Interviewer: The target is the DUF4198 domain-containing protein from Aliarcobacter butzleri: MGSYNKFAKAILDVGETKDENYSKVLGDTLEIIPMENPNKLVGNGQYLTVKILFKNEPLASSKVYGSYAGFSNNGDYAFVTTTNKDGLAKIKLSHSGYWILKTDYSEAASKELEDKVNEIFYVATLTFQAQ

The starting minibinder is: DDDELDKIYKAFKPLLGDDDSIKKELSITKDGNQYIVNLRFIFPSKELAEVITHIVEKIAQKVLQ

This is the structural model for those sequences.
Amino acid sequence: MGSYNKFAKAILDVGETKDENYSKVLGDTLEIIPMENPNKLVGNGQYLTVKILFKNEPLASSKVYGSYAGFSNNGDYAFVTTTNKDGLAKIKLSHSGYWILKTDYSEAASKELEDKVNEIFYVATLTFQAQ
Amino acid sequence: DDDELDKIYKAFKPLLGDDDSIKKELSITKDGNQYIVNLRFIFPSKELAEVITHIVEKIAQKVLQ
Repeated sequence: MGSYNKFAKAILDVGETKDENYSKVLGDTLEIIPMENPNKLVGNGQYLTVKILFKNEPLASSKVYGSYAGFSNNGDYAFVTTTNKDGLAKIKLSHSGYWILKTDYSEAASKELEDKVNEIFYVATLTFQAQ
Repeated sequence: DDDELDKIYKAFKPLLGDDDSIKKELSITKDGNQYIVNLRFIFPSKELAEVITHIVEKIAQKVLQ
């Protein structure tokens, strides 16, 4: 039986803001860091850059899934992209409205018995609203 | 300010539920008019973890309106 760790982050702007709180590293074991305010980007094809951190270090070659409200009723994600060597991925915002990004990772915990390997699963999400 | 933080907290707090077998935490970081809502869960099964993902999305959409 594995450990299933979930980290859900939502960026909420109430009125006008020039604040940069969106990029604060909260210290979750797996974390999506928007590198610009995602709520100020326009869903006409503008790109959001995110950094993926695992245990506070950039996670390269990791999949980042994205979806927007109204895409699917069955939980499918609209697209996937991959982080580069610096843990950065670019997300094309093809629609205005509510977005969710997801990334996941797993690692071996330890071998407790000769033929057993326990895994630790991590899932992180980022929720925001493109203009 | 305090009214808006309270609205956000009340919208997300129910996601914590009453199940003490699930380790969970809700935190909200405020800077001016920007709020970062963060939820942490450790689930004993994959099925439980998948249910929460959908609910968080719906609550975030409602609050962002």

Designer: All structures and effects on binding here are computed, with nothing measured.

Interviewer: Take A49S+E57L, in the binder's second helix. Ala49 only grazes target Tyr4 and Lys6, and Glu57 target Ile100.

Designer: The predicted effect is positive, and this becomes the parent for further substitutions. Ser49 rests against target Tyr4, its backbone hydrogen-bonding to Lys6, while Leu57 meets target Tyr98 and Thr127. Leucine plausibly suits that aromatic surface better than glutamate, though either substitution could be responsible.

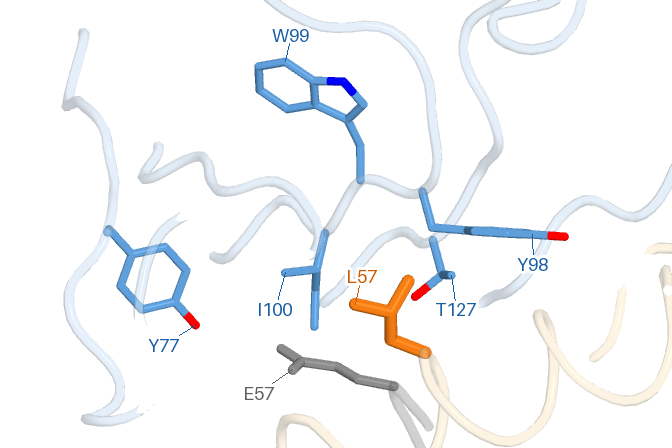
E57L near target Tyr98, Ile100 and Thr127, with the old side chain gray, the new orange and the target's residues blue. Here and below, any dashes link polar atoms that lie close in one sampled model; the description keeps to bonds found in a majority of the models.

Interviewer: What about T53D? Thr53, on the same helix, hydrogen-bonds to target Lys6.

Designer: It is expected to enhance affinity, and is kept. Asp53 forms a salt bridge with target Lys6 and contacts Ile100. The lysine probably prefers a negative partner to a neutral hydroxyl.

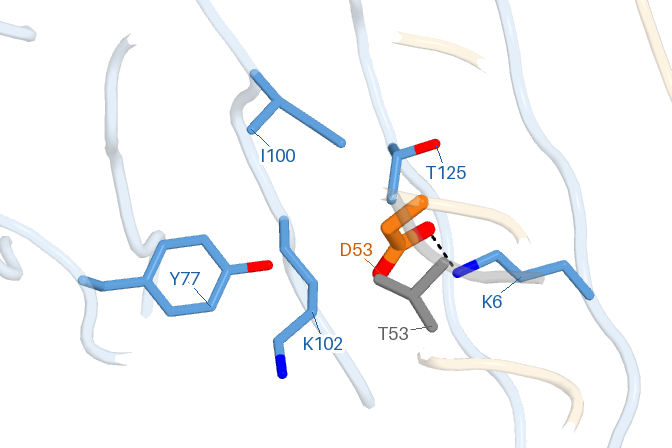
T53D near target Lys6, Ile100 and Lys102.

Interviewer: And F41L+H54N+L64R? Phe41, in the second strand, pairs backbones with target Lys6 and lies against it. His54 skims target Gly75, and loop residue Leu64 touches target Leu12 and Tyr98.

Designer: This variant scores below the parent. Leu41 preserves the contacts, Asn54 has no lasting partner, and Arg64 trades target Leu12 for a hydrogen bond to Asp13's backbone. Lost nonpolar packing may contribute.

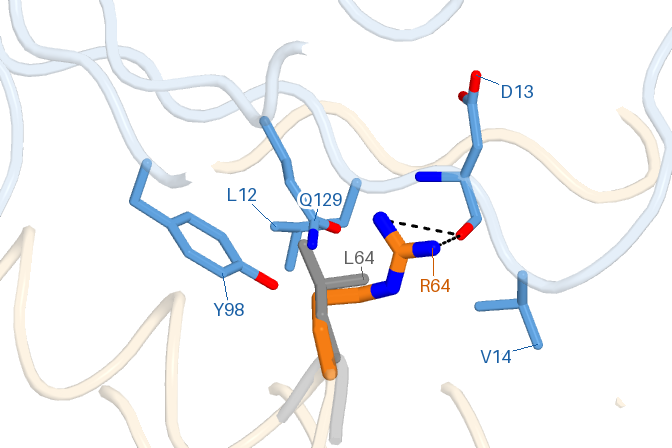
L64R near target Leu12, Asp13 and Tyr98.

Interviewer: R40K+F41P changes Phe41 together with Arg40, which lies against target Phe7 and salt-bridges Asp28.

Designer: The pair is computed to be unfavorable. Lys40 retains the salt bridge, but backbone pairing disappears between position 41 and target Lys6, and between binder Phe43 and target Tyr4. Proline lacks an amide hydrogen, so it probably frays the strand pairing.

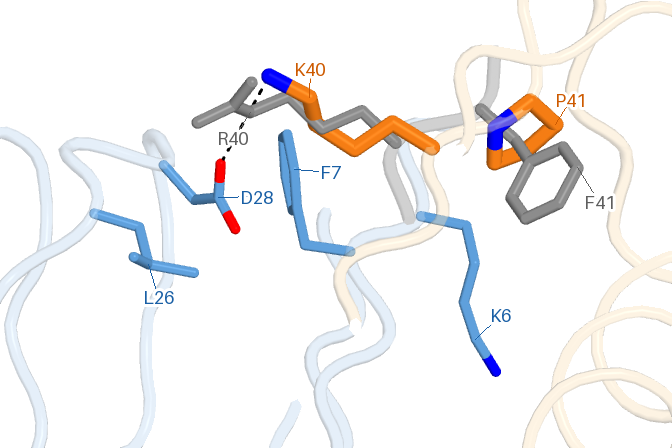
R40K+F41P near target Lys6, Phe7 and Asp28.

Interviewer: How does D3E fare? Asp3, in the first helix, has no lasting target contact.

Designer: It scores about level, so the parent stays. Glu3 also finds no partner, as seems reasonable for a conservative change away from the interface.

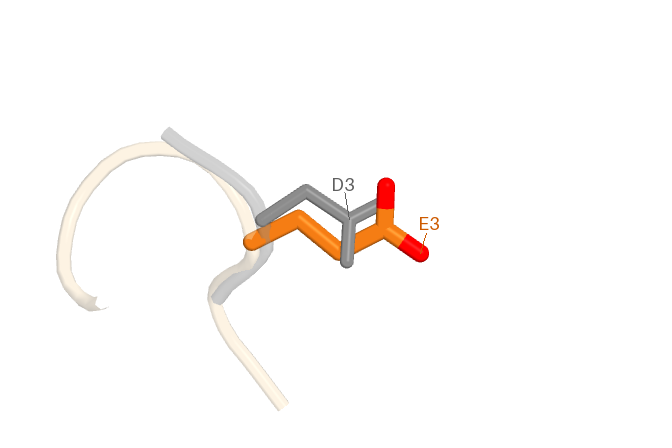
D3E, with no target residue close enough to draw.

Interviewer: Consider N33D+L39Q+Q61H. Loop residue Asn33 hydrogen-bonds to the backbones of target Val14 and Glu16, Leu39 pairs backbones with target Ala8, and Gln61 touches target Tyr98.

Designer: The predicted effect is strongly negative. Asp33 loses the bond to target Glu16, Gln39 stays paired, and His61 adds a backbone hydrogen bond to target Tyr98. An acid beside an acidic target loop may hurt, as may making position 39 polar.

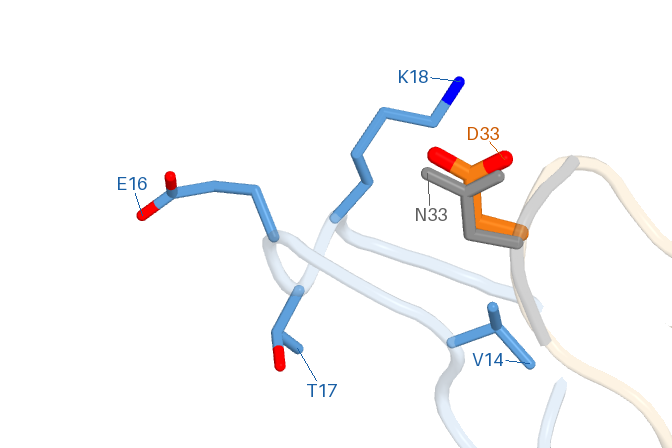
N33D near target Val14 and Glu16.

Interviewer: What does R40Y do alone, given Arg40's contacts with target Phe7 and Asp28?

Designer: It is expected to reduce affinity sharply. The binder cannot be placed reliably, so its new contacts are unknown. Tyrosine cannot form the salt bridge, suggesting that positive charge matters here, although the ring might also fit poorly.

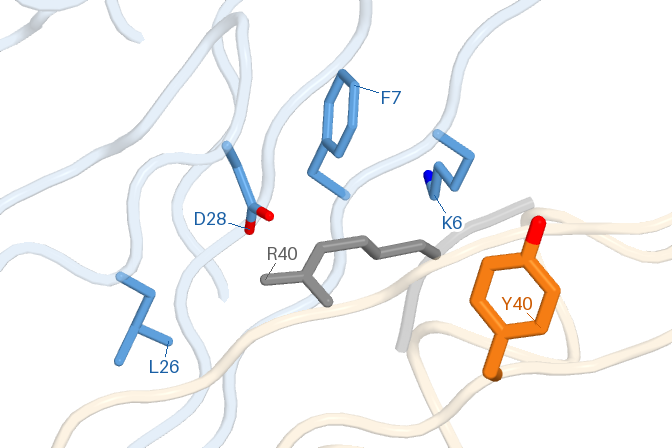
R40Y laid onto the parent's pose, near target Phe7 and Asp28.

Interviewer: And D31N? Asp31, in the first strand, touches target Asn21 and the similarly charged Asp19.

Designer: The score hardly moves, and Asp31 stays. Asn31 keeps both contacts and hydrogen-bonds to target Glu20's backbone. Removing the repulsion is apparently not enough.

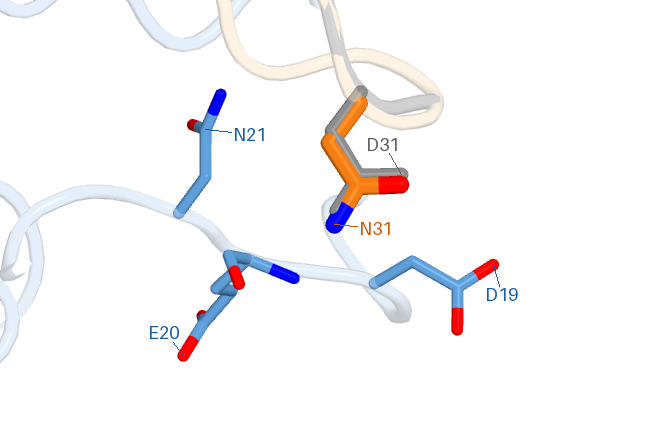
D31N near target Asp19, Glu20 and Asn21.

Interviewer: Take E4A+F12E+I36M. In the first helix, Glu4 touches target Val14 and Phe12 grazes target Ala10 and Leu12. Ile36, on the second strand, meets target Lys9, Ile11 and Asn21.

Designer: This is far inferior by the score. Met36 additionally reaches target Tyr22 and Leu26, but Ala4 makes only faint contact, Glu12 has no steady partner, and binder Ile8 leaves target Leu12. Replacing a hydrophobic ring with a charge may unsettle the first helix.

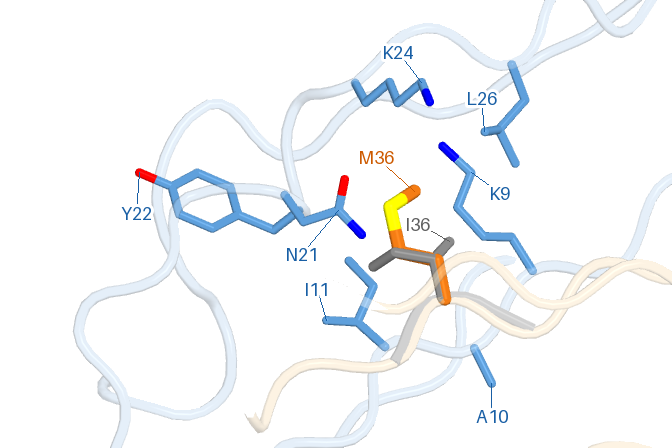
I36M near target Lys9, Ile11, Asn21, Tyr22 and Leu26.

Interviewer: What about E4Q+D31K+E50D? Glu4 sits on target Val14 and Asp31 beside target Asp19 and Asn21, while Glu50, in the second helix, has no regular partner.

Designer: It scores above the parent and replaces it. Gln4 holds target Val14, Lys31 touches target Asn21, and Asp50 salt-bridges target Lys102, although binder Lys46 now lies near that same positive charge. The shorter acid may be better positioned, but its contribution is not isolated.

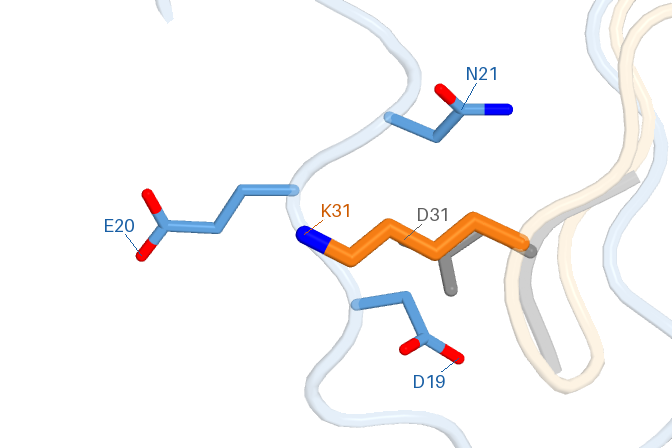
D31K near target Asp19, Glu20 and Asn21.

Interviewer: And F12Y+K31H+S45M? Phe12 skims target Ala10 and Leu12, Lys31 contacts target Asn21, and loop residue Ser45 grazes target Tyr4.

Designer: Together they are computed to be unfavorable. Tyr12 and Met45 remain marginal, and His31 adds target Asp19. Binder Gln34 and Ile36 lose some packing, which might explain the decline.

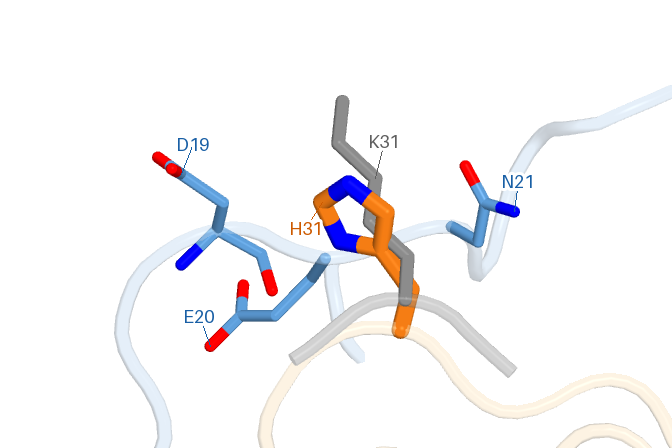
K31H near target Asp19, Glu20 and Asn21.

Interviewer: Consider K31R+I36K+L39N. Lys31 touches target Asn21, Ile36 now meets target Lys9, Asn21 and Tyr22, and Leu39 pairs with target Ala8.

Designer: The variant scores far below the parent, with no dependable binding arrangement. Lys36 would bring positive charge near target Lys9, and losing hydrophobic side chains could destabilize the strand, but both explanations are conjecture.

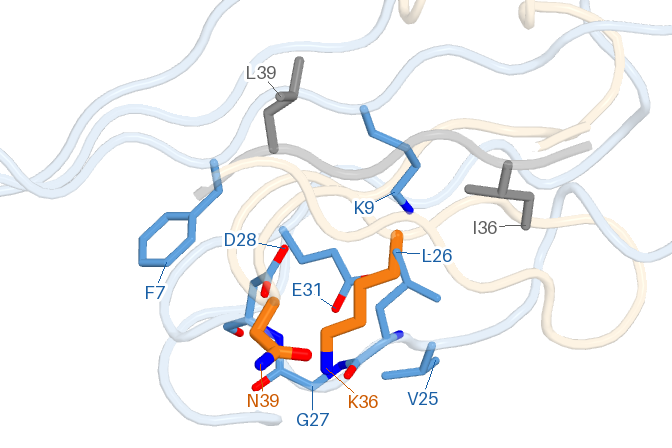
I36K+L39N laid onto the parent's pose, near target Phe7, Lys9 and Leu26.

Interviewer: Q34I+N38K+L39F lies along that strand. Gln34 hydrogen-bonds to target Asp13 and the backbones of Asn21 and Tyr22. Asn38 touches target Leu26 and bonds to Asp28, while Leu39 pairs with target Ala8.

Designer: It is expected to reduce affinity greatly. Lys38 gains a salt bridge with target Asp28 and Phe39 leans on target Ala8, but Ile34 cannot reproduce glutamine's hydrogen bonds. That loss may outweigh the gains.

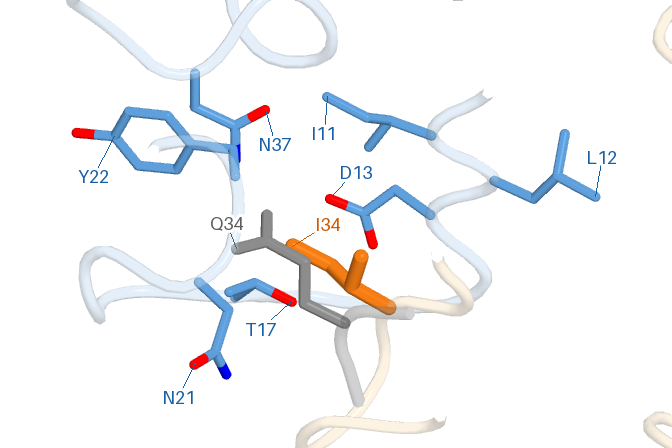
Q34I near target Asp13, Thr17, Asn21 and Tyr22.

Interviewer: What of Q34H+I36F+N38F, changing that glutamine network, the isoleucine by target Lys9 and the asparagine bonded to target Asp28?

Designer: The predicted effect is negative. His34 bonds to target Asp13 and Asp19 but misses the backbones of Asn21 and Tyr22. Both phenylalanines find packing, though Phe38 gives up the hydrogen bond. Added bulk seems a poor exchange for precise polar contacts.

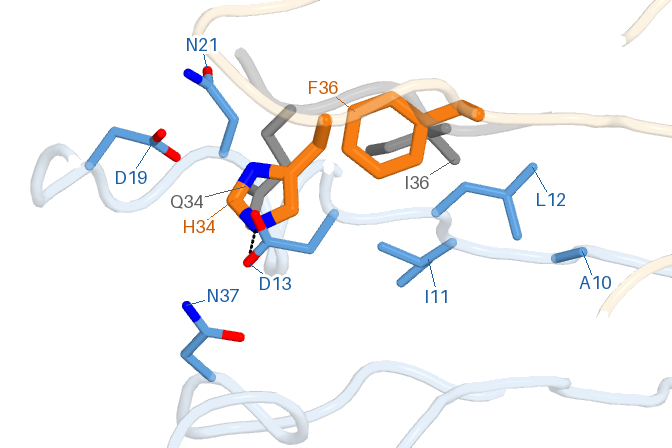
Q34H+I36F near target Ile11, Asp13, Asp19 and Asn21.

Interviewer: And F12L+Q34D+P44Q? Phe12 grazes target Ala10 and Leu12, Gln34 bonds to target Asp13, Asn21 and Tyr22, and loop residue Pro44 skims target Gly2 and Tyr4.

Designer: This is computed to be highly unfavorable. Leu12 has no lasting contact, and Gln44 meets target Ser3. Asp34 bonds to target Thr17 and Asn21 but sits close to Asp13, so repulsion probably contributes.

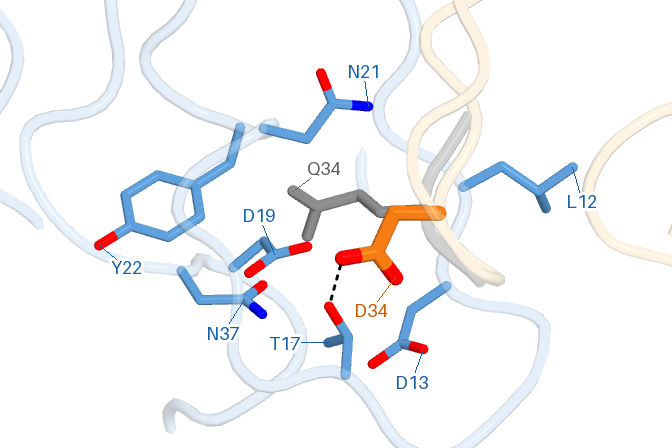
Q34D near target Asp13, Thr17 and Asn21.

Interviewer: Take D20P+T29D+I55L. Thr29, in the first strand, touches target Lys24 and bonds through its backbone to Asn21. Binder Asp20, in a loop, and Ile55, in the second helix, lack steady target contacts.

Designer: The variant is superior by the score and becomes the parent. Asp29 salt-bridges target Lys24, a plausible source of the gain. Pro20 and Leu55 remain off the interface, though they could help the fold.

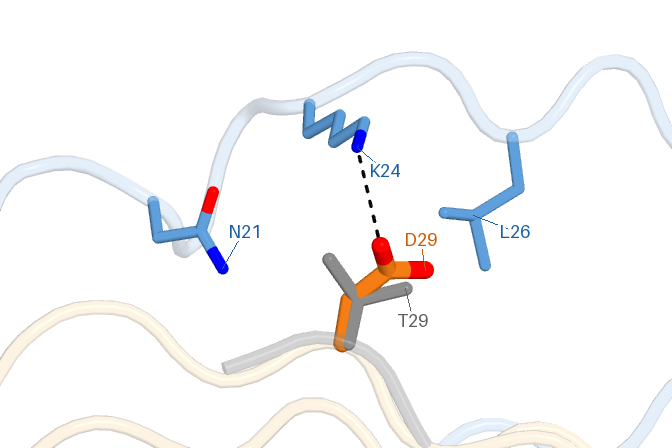
T29D near target Asn21, Lys24 and Leu26.

Interviewer: What does F41A do? Phe41 meets target Lys6 through both packing and backbone pairing.

Designer: The predicted effect is roughly neutral, and Phe41 stays. Ala41 loses the packing but keeps the pairing, suggesting that the backbone matters more here than the ring.

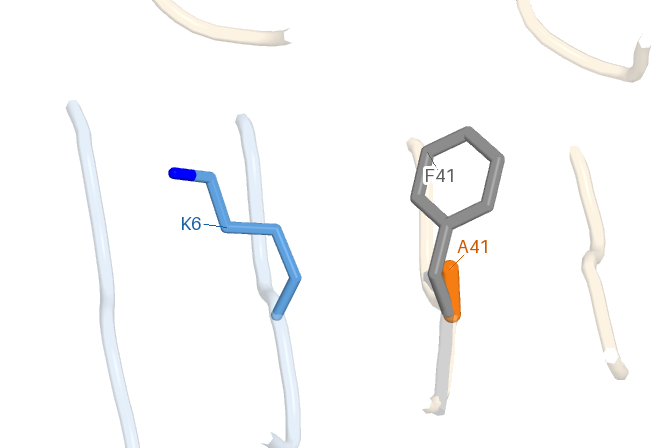
F41A beside target Lys6.

Interviewer: And K46T? Lys46, in the second helix, rests on target Tyr4, near the positive Lys102.

Designer: It scores much like the parent and is not adopted. Thr46 still touches target Tyr4 and removes the like-charge pair, which apparently costs little.

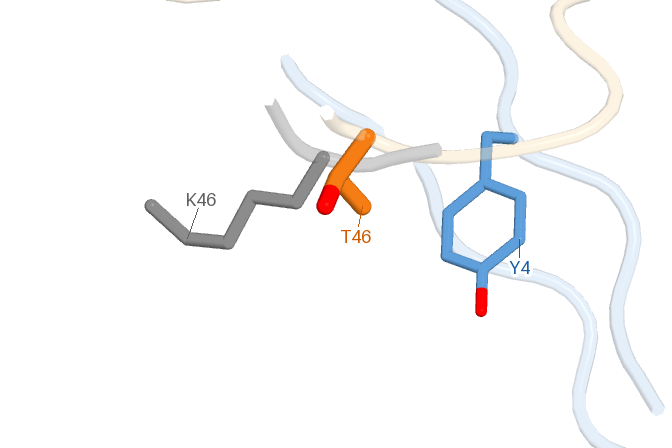
K46T beside target Tyr4.

Interviewer: Consider Q34N+L39E+H54Y. Gln34 bonds to target Asp13, Asn21 and Tyr22, Leu39 pairs with target Ala8, and His54 has no regular partner.

Designer: It scores far below the parent, and its placement is too uncertain to assign contacts. Asparagine may be too short for glutamine's network, and Glu39 may put charge in a hydrophobic setting.

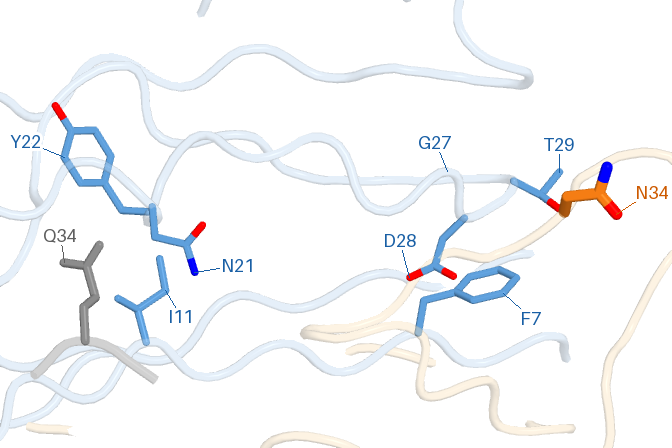
Q34N laid onto the parent's pose, near target Ile11, Asn21 and Tyr22.

Interviewer: Which design is best overall?

Designer: The one carrying E4Q+D20P+T29D+D31K+A49S+E50D+T53D+I55L+E57L. It scores far above the start, with a confidently predicted interface: DDDQLDKIYKAFKPLLGDDPSIKKELSIDKKGNQYIVNLRFIFPSKELSDVIDHLVLKIAQKVLQ

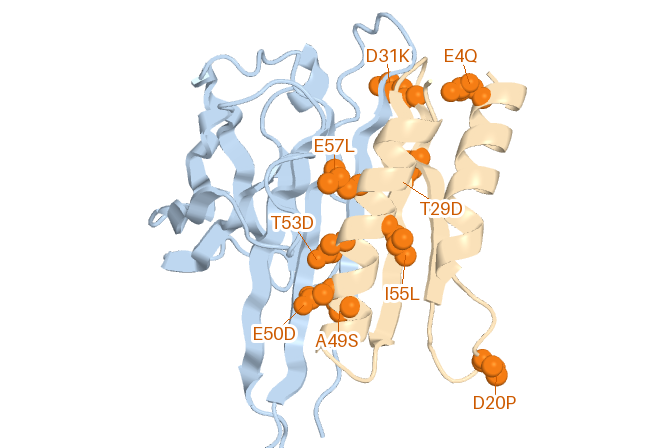
The final complex, target pale blue and binder pale orange, with side chains that differ from the start as orange spheres.

Interviewer: What does this target want from a binder?

Designer: The predictions favor unbroken backbone pairing from binder Asn33 to Phe43, running along the target from Val14 to Tyr4. On that stretch they favor Gln34 for hydrogen bonds, hydrophobic Ile36 and Leu39, and polar Asn38 and positive Arg40 facing target Asp28. Of these five, only Arg40 is tested alone.

They also favor acids facing the target's lysines: Asp53 by target Lys6 and Lys102 has the clearest support, while Asp50 by target Lys102 and Asp29 by target Lys24 arrive with other substitutions. So does Leu57, which supplies nonpolar packing against target Ala69, Tyr98 and Ile100.

Binder positions 3, 31, 41 and 46 tolerate the single substitutions tried. The predictions argue against tyrosine at 40 and, from combined variants only, against proline within the paired strand, acids at 33 or 34, and replacing Phe12, Gln34, Ile36 or Leu39, even when new contacts appear.